The target is a Roadblock/LC7 domain protein from Thermaceae. Its site combines loops, strands and helices, with charged residues among hydrophobic ones.

Target: MKHELDRILQTLCQALPEATGAVVASSEGLVVASYPEDLEPTRVAVMAALAHELGQRVASTLSQGNFHEATVCGEQGCVSLYSIDGGVLLAVQLPAGVNLGLVHLEARSSAYRIRQALRPSSPGF

Starting antibody Fv: VH: QVQLQESGPGLVKPSETLSLTCSVSGGSIRSHSWTWIRQPPGKGLEWVGYILLGGFPKYNPSLKSRITISVAPSKNHFSLELTSMTAADTAVYYCARLVVRLFQSEHYWGQGTLVTVSS VL: DIVMTQSPVSLPVTPGEPASISCNSSQSFNDSDALVLFDWYLQKPGQSPKLMIYLVFFQAFGVPDRFSGSGSGTDFTLKISRVEAEDVGVYYCMQFLDNRYTFGPGTRVDIK

A model of the two together, with the target as the first chain:
């Protein structure tokens, strides 16, 4: 399970070579998986959980339903956040000037694959 | 309302394996993170490890080779196994749910269970 | 490894007066303004720890306004504006960084 998530993130970053990192996090702010190996993912996971909480409040307050995704951009780059399953998030770190359309395409595909990898199996998980 | 309760032996012999269970009520074991923390008598708190989503453990590196944390989803329990026990492992063991929230954060702790390592 | 220190080790207090507890982490964050998971706990005798302050600044549910937190980088502070008898116990700082929780060694607060 962990191994499969690592491979999905590796494939995502290969498809998005400008991405500086990818993190699968719980909505409680803890790291499930990250890529590359030298990424320090803790701050990304915590920030993703907080952004998700605020994003869900925005969506609910404005009657837009459940949180799906958000992108936060500063002068030096963006972090795109995607809901995988009500308690799991994918965060992708990006430099400035990237093609967000391609990022969304690849990240949504990876989010689907991560959701399938996390589905409960026979007894044991 | 989430409630946590530790159970297991109060006495363990040196070199044997400690096995503790935490019973969870008021939430699904697969949807959250679950943590073990210990406190030697008269001393501070030490993180042992956590498990995410019923399948992704992380362990304190100082204990890593001796720890196994796992879940029993059908019973809504999670557990700690700590091998090769010594006197240094005598402590109160807590299970906990530590939640990162921007608004009105709360953490949930069990009452703790004392484990003594003695011949 | 991340090493956390707390000062003072023991803090005798008089009810009604202010108190301050410091915590220092051996590992610096990238920026002094970075938001981090940094919490303060109070453990009263015979009880489990109780969350007092989270994300450096915010009071946990049910925590009185006299408790406040501050800090950035490696240095963090818990303040009690007017100590009450119920505030005695051991205060621990905790940091989540590098996929681990690290606790400070504790500061014992007692009535003089």
């Amino acid at each position: 399970m962990k191994h499969e998530l690592d491979r999905i993130l590796q494939t995502l970053c290969q498809a998005l070579p400008e991405a500086t990192g990818a993190v699968v996090a719980s909505s409680e702010g803890l790291v499930v998986a990250s890529y590359p190996e030298d990424l320090e993912p803790t701050r990304v996971a915590v920030m993703a959980a907080l952004a998700h909480e605020l994003g869900q409040r925005v969506a609910s307050t404005l009657s837009q339903g459940n949180f799906h995704e958000a992108t936060v951009c500063g002068e030096q780059g963006c972090v795109s956040l995607y809901s995988i399953d009500g308690g799991v998030l994918l965060a992708v770190q990006l430099p400035a000037g990237v093609n967000l359309g391609l990022v969304h395409l690849e990240a949504r595909s990876s989010a689907y694959r991560i959701r399938q990898a996390l589905r409960p199996s026979s007894p044991g998980f | 309302q989430v409630q946590l309760q530790e159970s297991g032996p109060g006495l363990v012999k040196p070199s044997e394996t400690l096995s503790l269970t935490c019973s969870v009520s008021g939430g699904s074991i697969r949807s959250h993170s679950w943590t073990w923390i210990r406190q030697p008598p008269g001393k501070g708190l030490e993180w042992v490890g956590y498990i995410l989503l019923g399948g992704f453990p992380k362990y304190n590196p100082s204990l890593k080779s001796r720890i196994t944390i796992s879940v029993a989803p059908s019973k809504n329990h999670f557990s700690l196994e700590l091998t090769s026990m010594t006197a240094a492992d005598t402590a109160v063991y807590y299970c906990a749910r530590l939640v990162v929230r921007l608004f009105q954060s709360e953490h949930y702790w069990g009452q703790g269970t004392l484990v003594t390592v003695s011949s | 490894d991340i090493v956390m220190t707390q000062s003072p080790v023991s803090l005798p207090v008089t009810p009604g007066e202010p108190a301050s507890i410091s915590c220092n982490s051996s590992q610096s964050f990238n920026d002094s303004d970075a938001l981090v998971l940094f919490d303060w706990y109070l453990q009263k005798p015979g009880q489990s720890p109780k969350l007092m302050i989270y994300l450096v600044f915010f009071q946990a549910f049910g925590v009185p306004d006299r408790f406040s937190g501050s800090g950035s980088g490696t240095d963090f502070t818990l303040k009690i504006s007017r100590v009450e008898a119920e505030d005695v116990g051991v205060y621990y700082c905790m940091q989540f960084l590098d996929n681990r929780y690290t606790f400070g060694p504790g500061t014992r607060v007692d009535i003089k």

All structures and binding outcomes here are computed; none comes from an experiment. HC and LC mark the antibody's heavy and light chains, and other residues are the target's. Numbering is sequential along each chain. Each mutant is made from, and compared with, the best design so far, called the parent.

Problem: HC G54 has no steady contact, while HC F103 lies against E53 and R57. What does HC G54->V/F103->R do?

Solution: Computed binding drops sharply, leaving no reliable pose. Arginine may be repelled by R57, though the valine could also contribute.

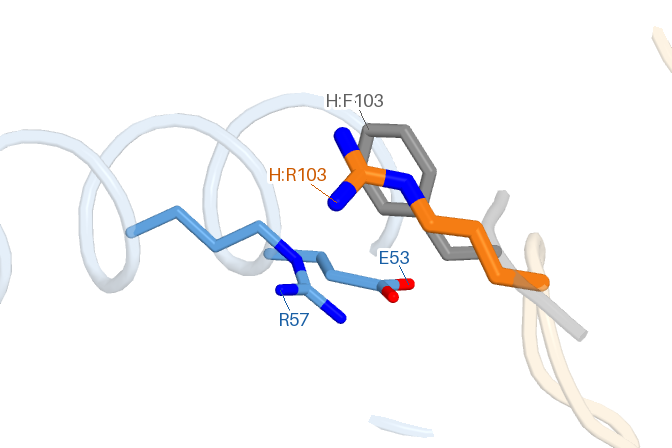
HC F103->R, with the old side chain gray, the new one orange, and target E53 and R57 blue. Here and below, any dashes link polar atoms that lie close in one sampled model; some don't hold up in repeat predictions, and the text doesn't count them.

Problem: LC F29 makes no lasting contact. How does LC F29->Y fare?

Solution: It is predicted to be tolerated, without gain, so the parent stays. Tyrosine gains packing and a backbone hydrogen bond with R43, perhaps offset by LC N99 losing its bond to T42.

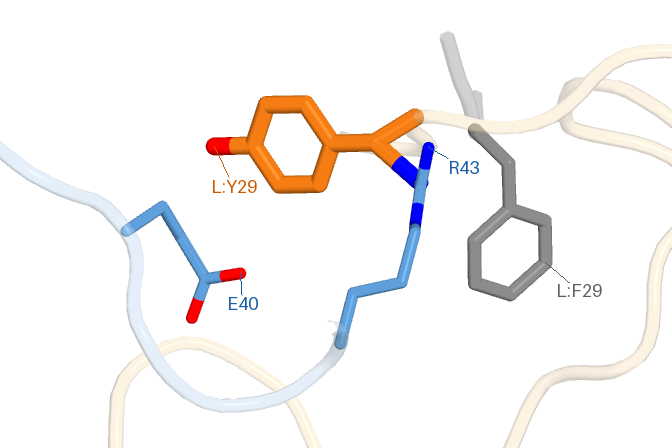
LC F29->Y with target E40 and R43.

Problem: HC Y50 rests on L30, and the HC L102 backbone bonds to E53. What follows from HC Y50->V/L102->K?

Solution: The calculation strongly disfavors this mutant and cannot place it confidently. Valine may cover L30 poorly, but neither edit is tested alone.

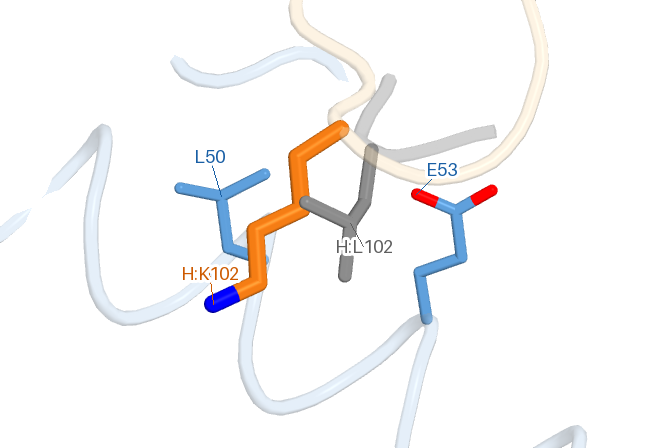
HC L102->K with target L50 and E53.

Problem: HC L53 touches V88. HC V100 contacts E28, G29 and L50, bonding backbone to backbone with E28. What about HC L53->Y/V100->N?

Solution: The pair is predicted to be very damaging, and no dependable pose emerges. Asparagine may be too polar beside L50, or tyrosine too bulky near V88.

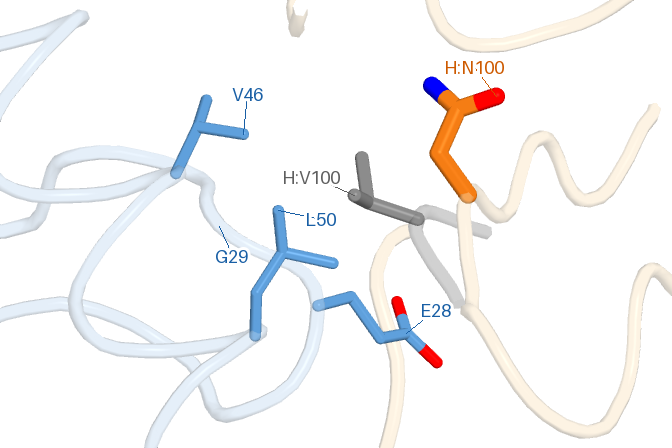
HC V100->N with target E28, G29, V46 and L50.

Problem: HC R101 grazes L50 and E53, beside the HC L102 backbone bond to E53. How does HC R101->P/L102->I compare?

Solution: Computed binding goes far down, and the pose becomes uncertain. Proline and branched isoleucine both restrict the backbone, which could distort CDR-H3.

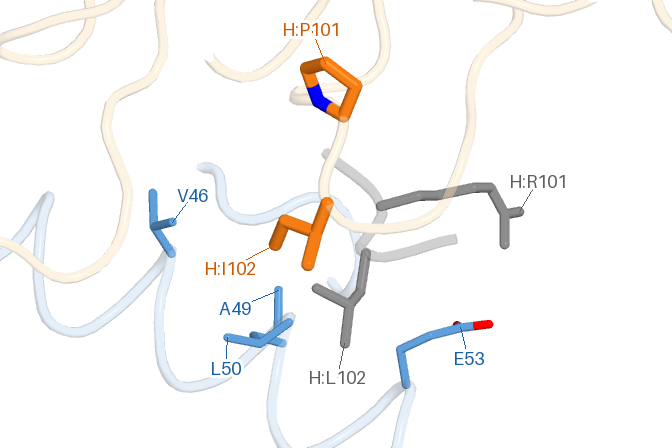
HC R101->P/L102->I with target V46, A49, L50 and E53.

Problem: LC L55 sits against L50 on a target helix. What does LC L55->S change?

Solution: This edit alone is heavily disfavored by the calculation, with no trustworthy pose. Small, polar serine probably cannot replace leucine's hydrophobic cover of L50.

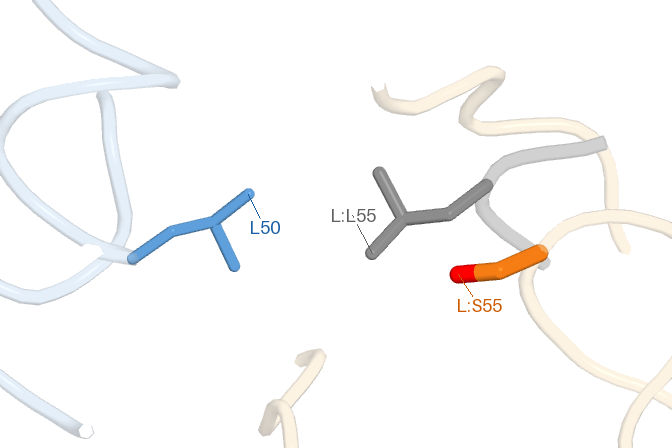
LC L55->S with target L50.

Problem: LC N30 brushes R43, and LC L97 brushes E40 and T42. What comes of LC N30->Q/L97->Y?

Solution: Computed binding is about level, and the parent is kept. Tyrosine leans on E40, while glutamine finds no steady partner. Both positions seem peripheral.

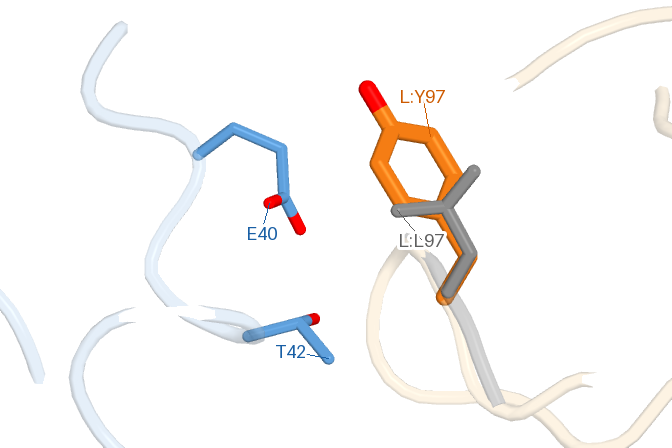
LC L97->Y with target E40 and T42.

Problem: HC V100 meets E28, G29 and L50, while LC L97 skims E40 and T42. How does HC V100->L/LC L97->T do?

Solution: The edits are predicted to be tolerated, but bring no gain and are dropped. Leucine contacts E28, V46 and L50 without the backbone bond to E28; threonine just reaches T42. Hydrophobic packing may compensate for the missing bond.

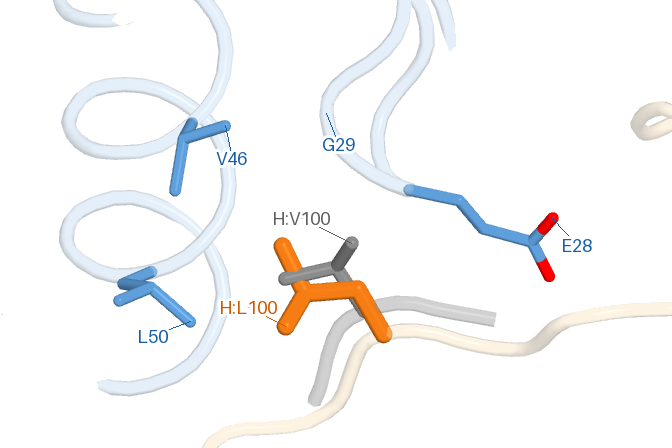
HC V100->L with target E28, G29, V46 and L50.

Problem: LC Y101 lightly touches L30. Does removing its hydroxyl through LC Y101->F matter?

Solution: Computed binding hardly moves, so the parent remains. Phenylalanine settles against L30, and HC F103 reaches L54. The hydroxyl appears dispensable.

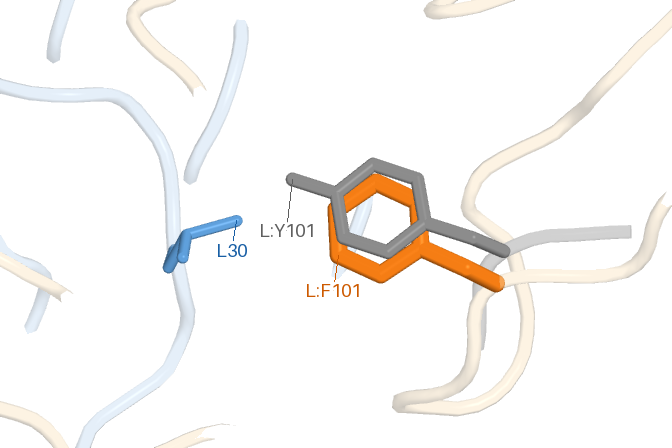
LC Y101->F with target L30.

Problem: HC L53 contacts V88, HC V99 and HC V100 meet E28, and LC L97 grazes E40 and T42. What happens with HC L53->I/V99->H/V100->H/LC L97->N?

Solution: The mutant is strongly disfavored by the calculation and lacks a reliable pose. The histidines may crowd the E28 loop, although no edit can be singled out.

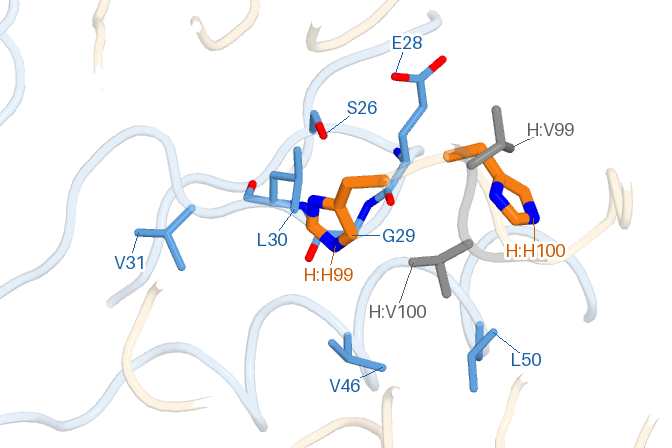
HC V99->H/V100->H laid onto the parent's pose, near target E28, G29, L30 and L50.

Problem: HC Y50 touches L30, HC F103 touches E53 and R57, and LC L35 touches M47. The LC D98 backbone bonds to E40 and T42. What of HC Y50->I/F103->W/LC L35->M/D98->S?

Solution: Computed binding falls steeply, with no credible pose to explain why. Losing the ring at L30 or enlarging the one at R57 might spoil the fit.

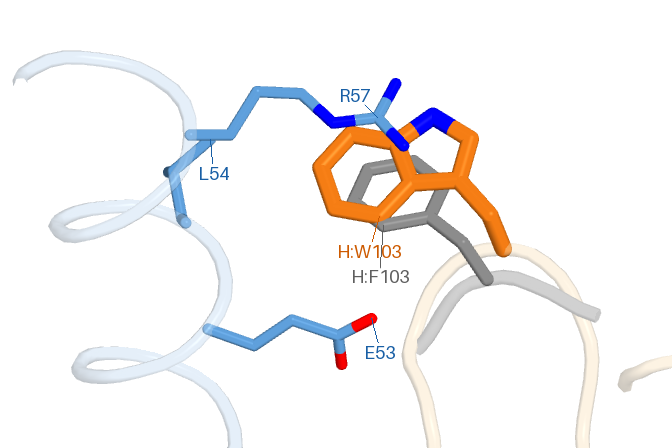
HC F103->W with target E53, L54 and R57.

Problem: LC L37, in CDR-L1, rests against V46. What is the effect of LC L37->V?

Solution: Computed binding goes up, and this mutant becomes the parent. Valine still touches V46, while LC L35 gains L50 and HC V100 loses its packing with E28 and L50. The shorter side chain may let CDR-L1 settle better against the helix.

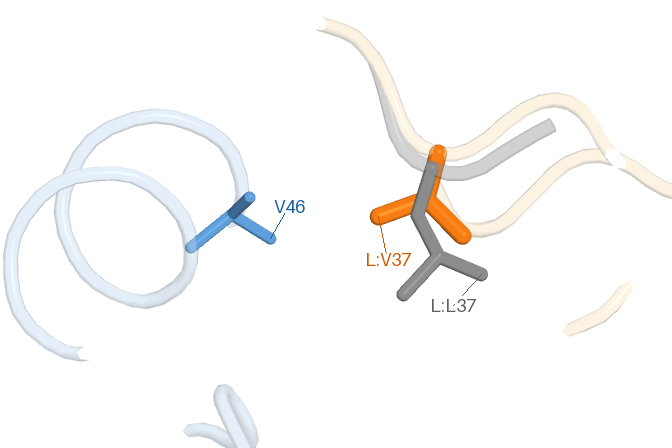
LC L37->V with target V46.

Problem: HC S33 and HC V100 hydrogen-bond to E28, HC L52 covers L30 and V32, and LC N99 meets V31 and T42. How does HC S33->P/L52->G/V100->N/LC N99->Q fare?

Solution: The set is predicted to be severely damaging, and its placement is unresolved. Among possible causes, proline lacks serine's hydrogen-bond donors for E28, and glycine removes a packing side chain.

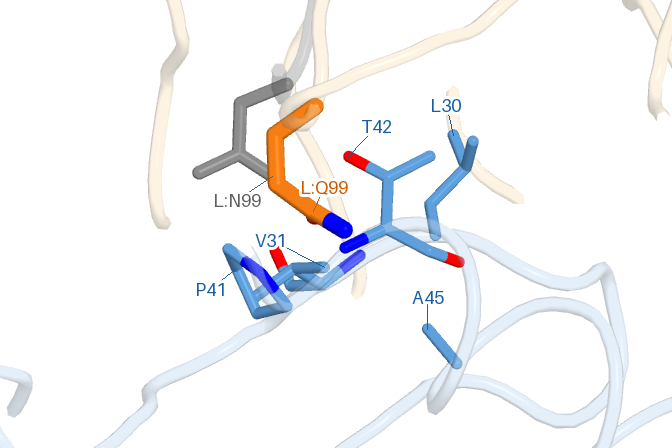
LC N99->Q laid onto the parent's pose, near target V31, P41 and T42.

Problem: HC R30 and HC G54 lack steady contacts, HC L52 covers L30 and V32, and HC V99 touches E28. What does HC R30->S/L52->T/G54->Y/V99->T bring?

Solution: The calculation favors it, and all these edits carry forward. Tyrosine hydrogen-bonds to D85 and lies against V88 and L118, the threonines keep the earlier contacts, and serine has no steady partner. HC L53 gains S26 and G87, while HC H32 and HC R97 lose polar links to E28. The tyrosine's added reach plausibly helps, but its share is not isolated.

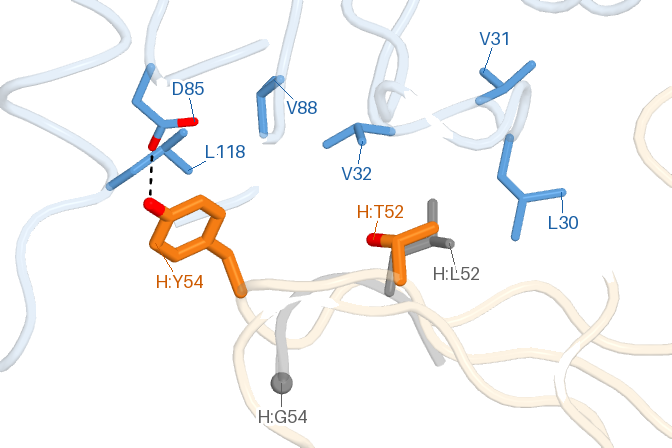
HC L52->T/G54->Y with target L30, V32, D85, V88 and L118.

Problem: HC Y50 presses on L30, which LC Y101 only brushes. How does HC Y50->N/LC Y101->W compare?

Solution: Computed binding goes down, so the parent stays. Asparagine still touches L30, tryptophan has no steady contact, and LC D98 loses its backbone bond to E40. Poorer aromatic cover of L30 may outweigh hydrogen bonds gained elsewhere.

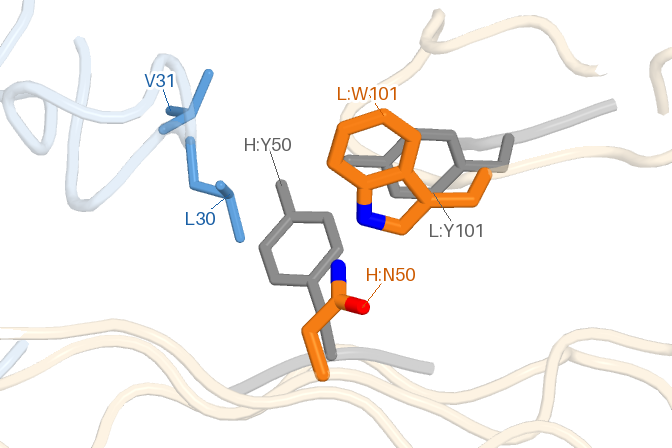
HC Y50->N/LC Y101->W with target L30 and V31.

Problem: LC F96 contacts L30, T42 and V46. LC D98 makes backbone bonds to E40 and T42, with its charge near E40. What results from LC F96->L/D98->Q?

Solution: The pair is predicted to be advantageous and is kept. Leucine retains L30 and T42 but not V46, and LC Y101 closes onto L30. Glutamine preserves the backbone bonds and rests against E40. Relief of charge repulsion is a likely reason, though leucine may contribute.

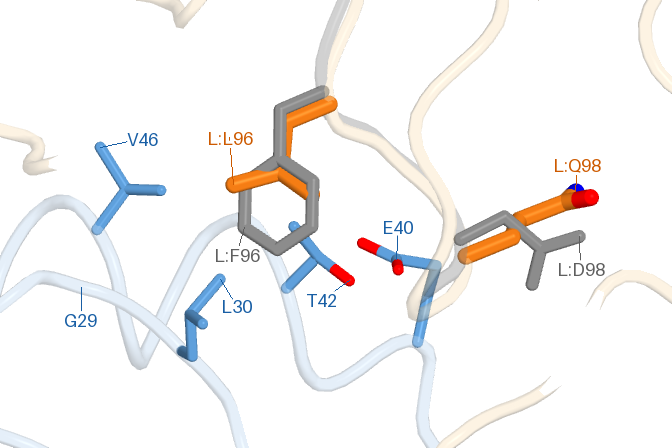
LC F96->L/D98->Q with target L30, E40, T42 and V46.

The best design carries HC R30->S/L52->T/G54->Y/V99->T and LC L37->V/F96->L/D98->Q. Its computed binding is far above the start's, and its interface is confidently predicted.

Final design: VH: QVQLQESGPGLVKPSETLSLTCSVSGGSISSHSWTWIRQPPGKGLEWVGYITLYGFPKYNPSLKSRITISVAPSKNHFSLELTSMTAADTAVYYCARLTVRLFQSEHYWGQGTLVTVSS VL: DIVMTQSPVSLPVTPGEPASISCNSSQSFNDSDALVVFDWYLQKPGQSPKLMIYLVFFQAFGVPDRFSGSGSGTDFTLKISRVEAEDVGVYYCMQLLQNRYTFGPGTRVDIK

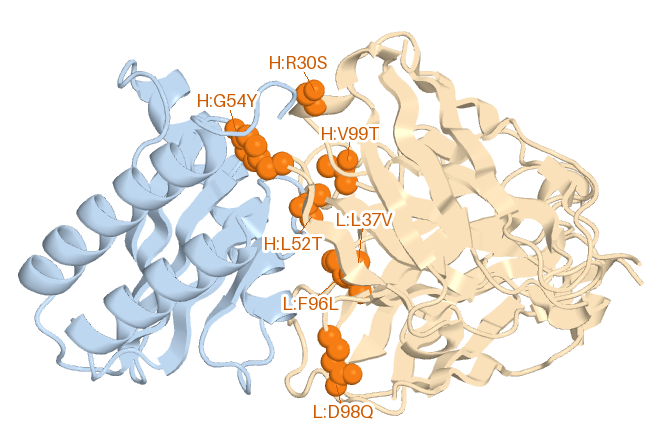
The final complex, with the target pale blue, the binder pale orange, and side chains that differ from the start as orange spheres.

The predictions favor hydrogen bonds to the target's E28, here from HC S33, HC T99 and the HC V100 backbone, with aromatic cover of nearby L30 from HC Y50 and LC Y101. Along the V46 and L50 helix they favor aliphatic side chains, and single edits give the clearest evidence: leucine over serine at LC 55, and valine over leucine at LC 37.

Combined edits and modelled contacts suggest the rest: tyrosine at HC 54 reaching D85 and V88, phenylalanines at HC 56 by L5 and L118 and at HC 103 by E53 and R57, valine or leucine at HC 100, and neutral glutamine at LC 98 alongside leucine at LC 96. With the same caution, the predictions favor avoiding like charges beside E40 or R57, polar side chains at HC 100, loss of the HC 50 ring, and proline where the antibody's backbone helps hold E28 or E53.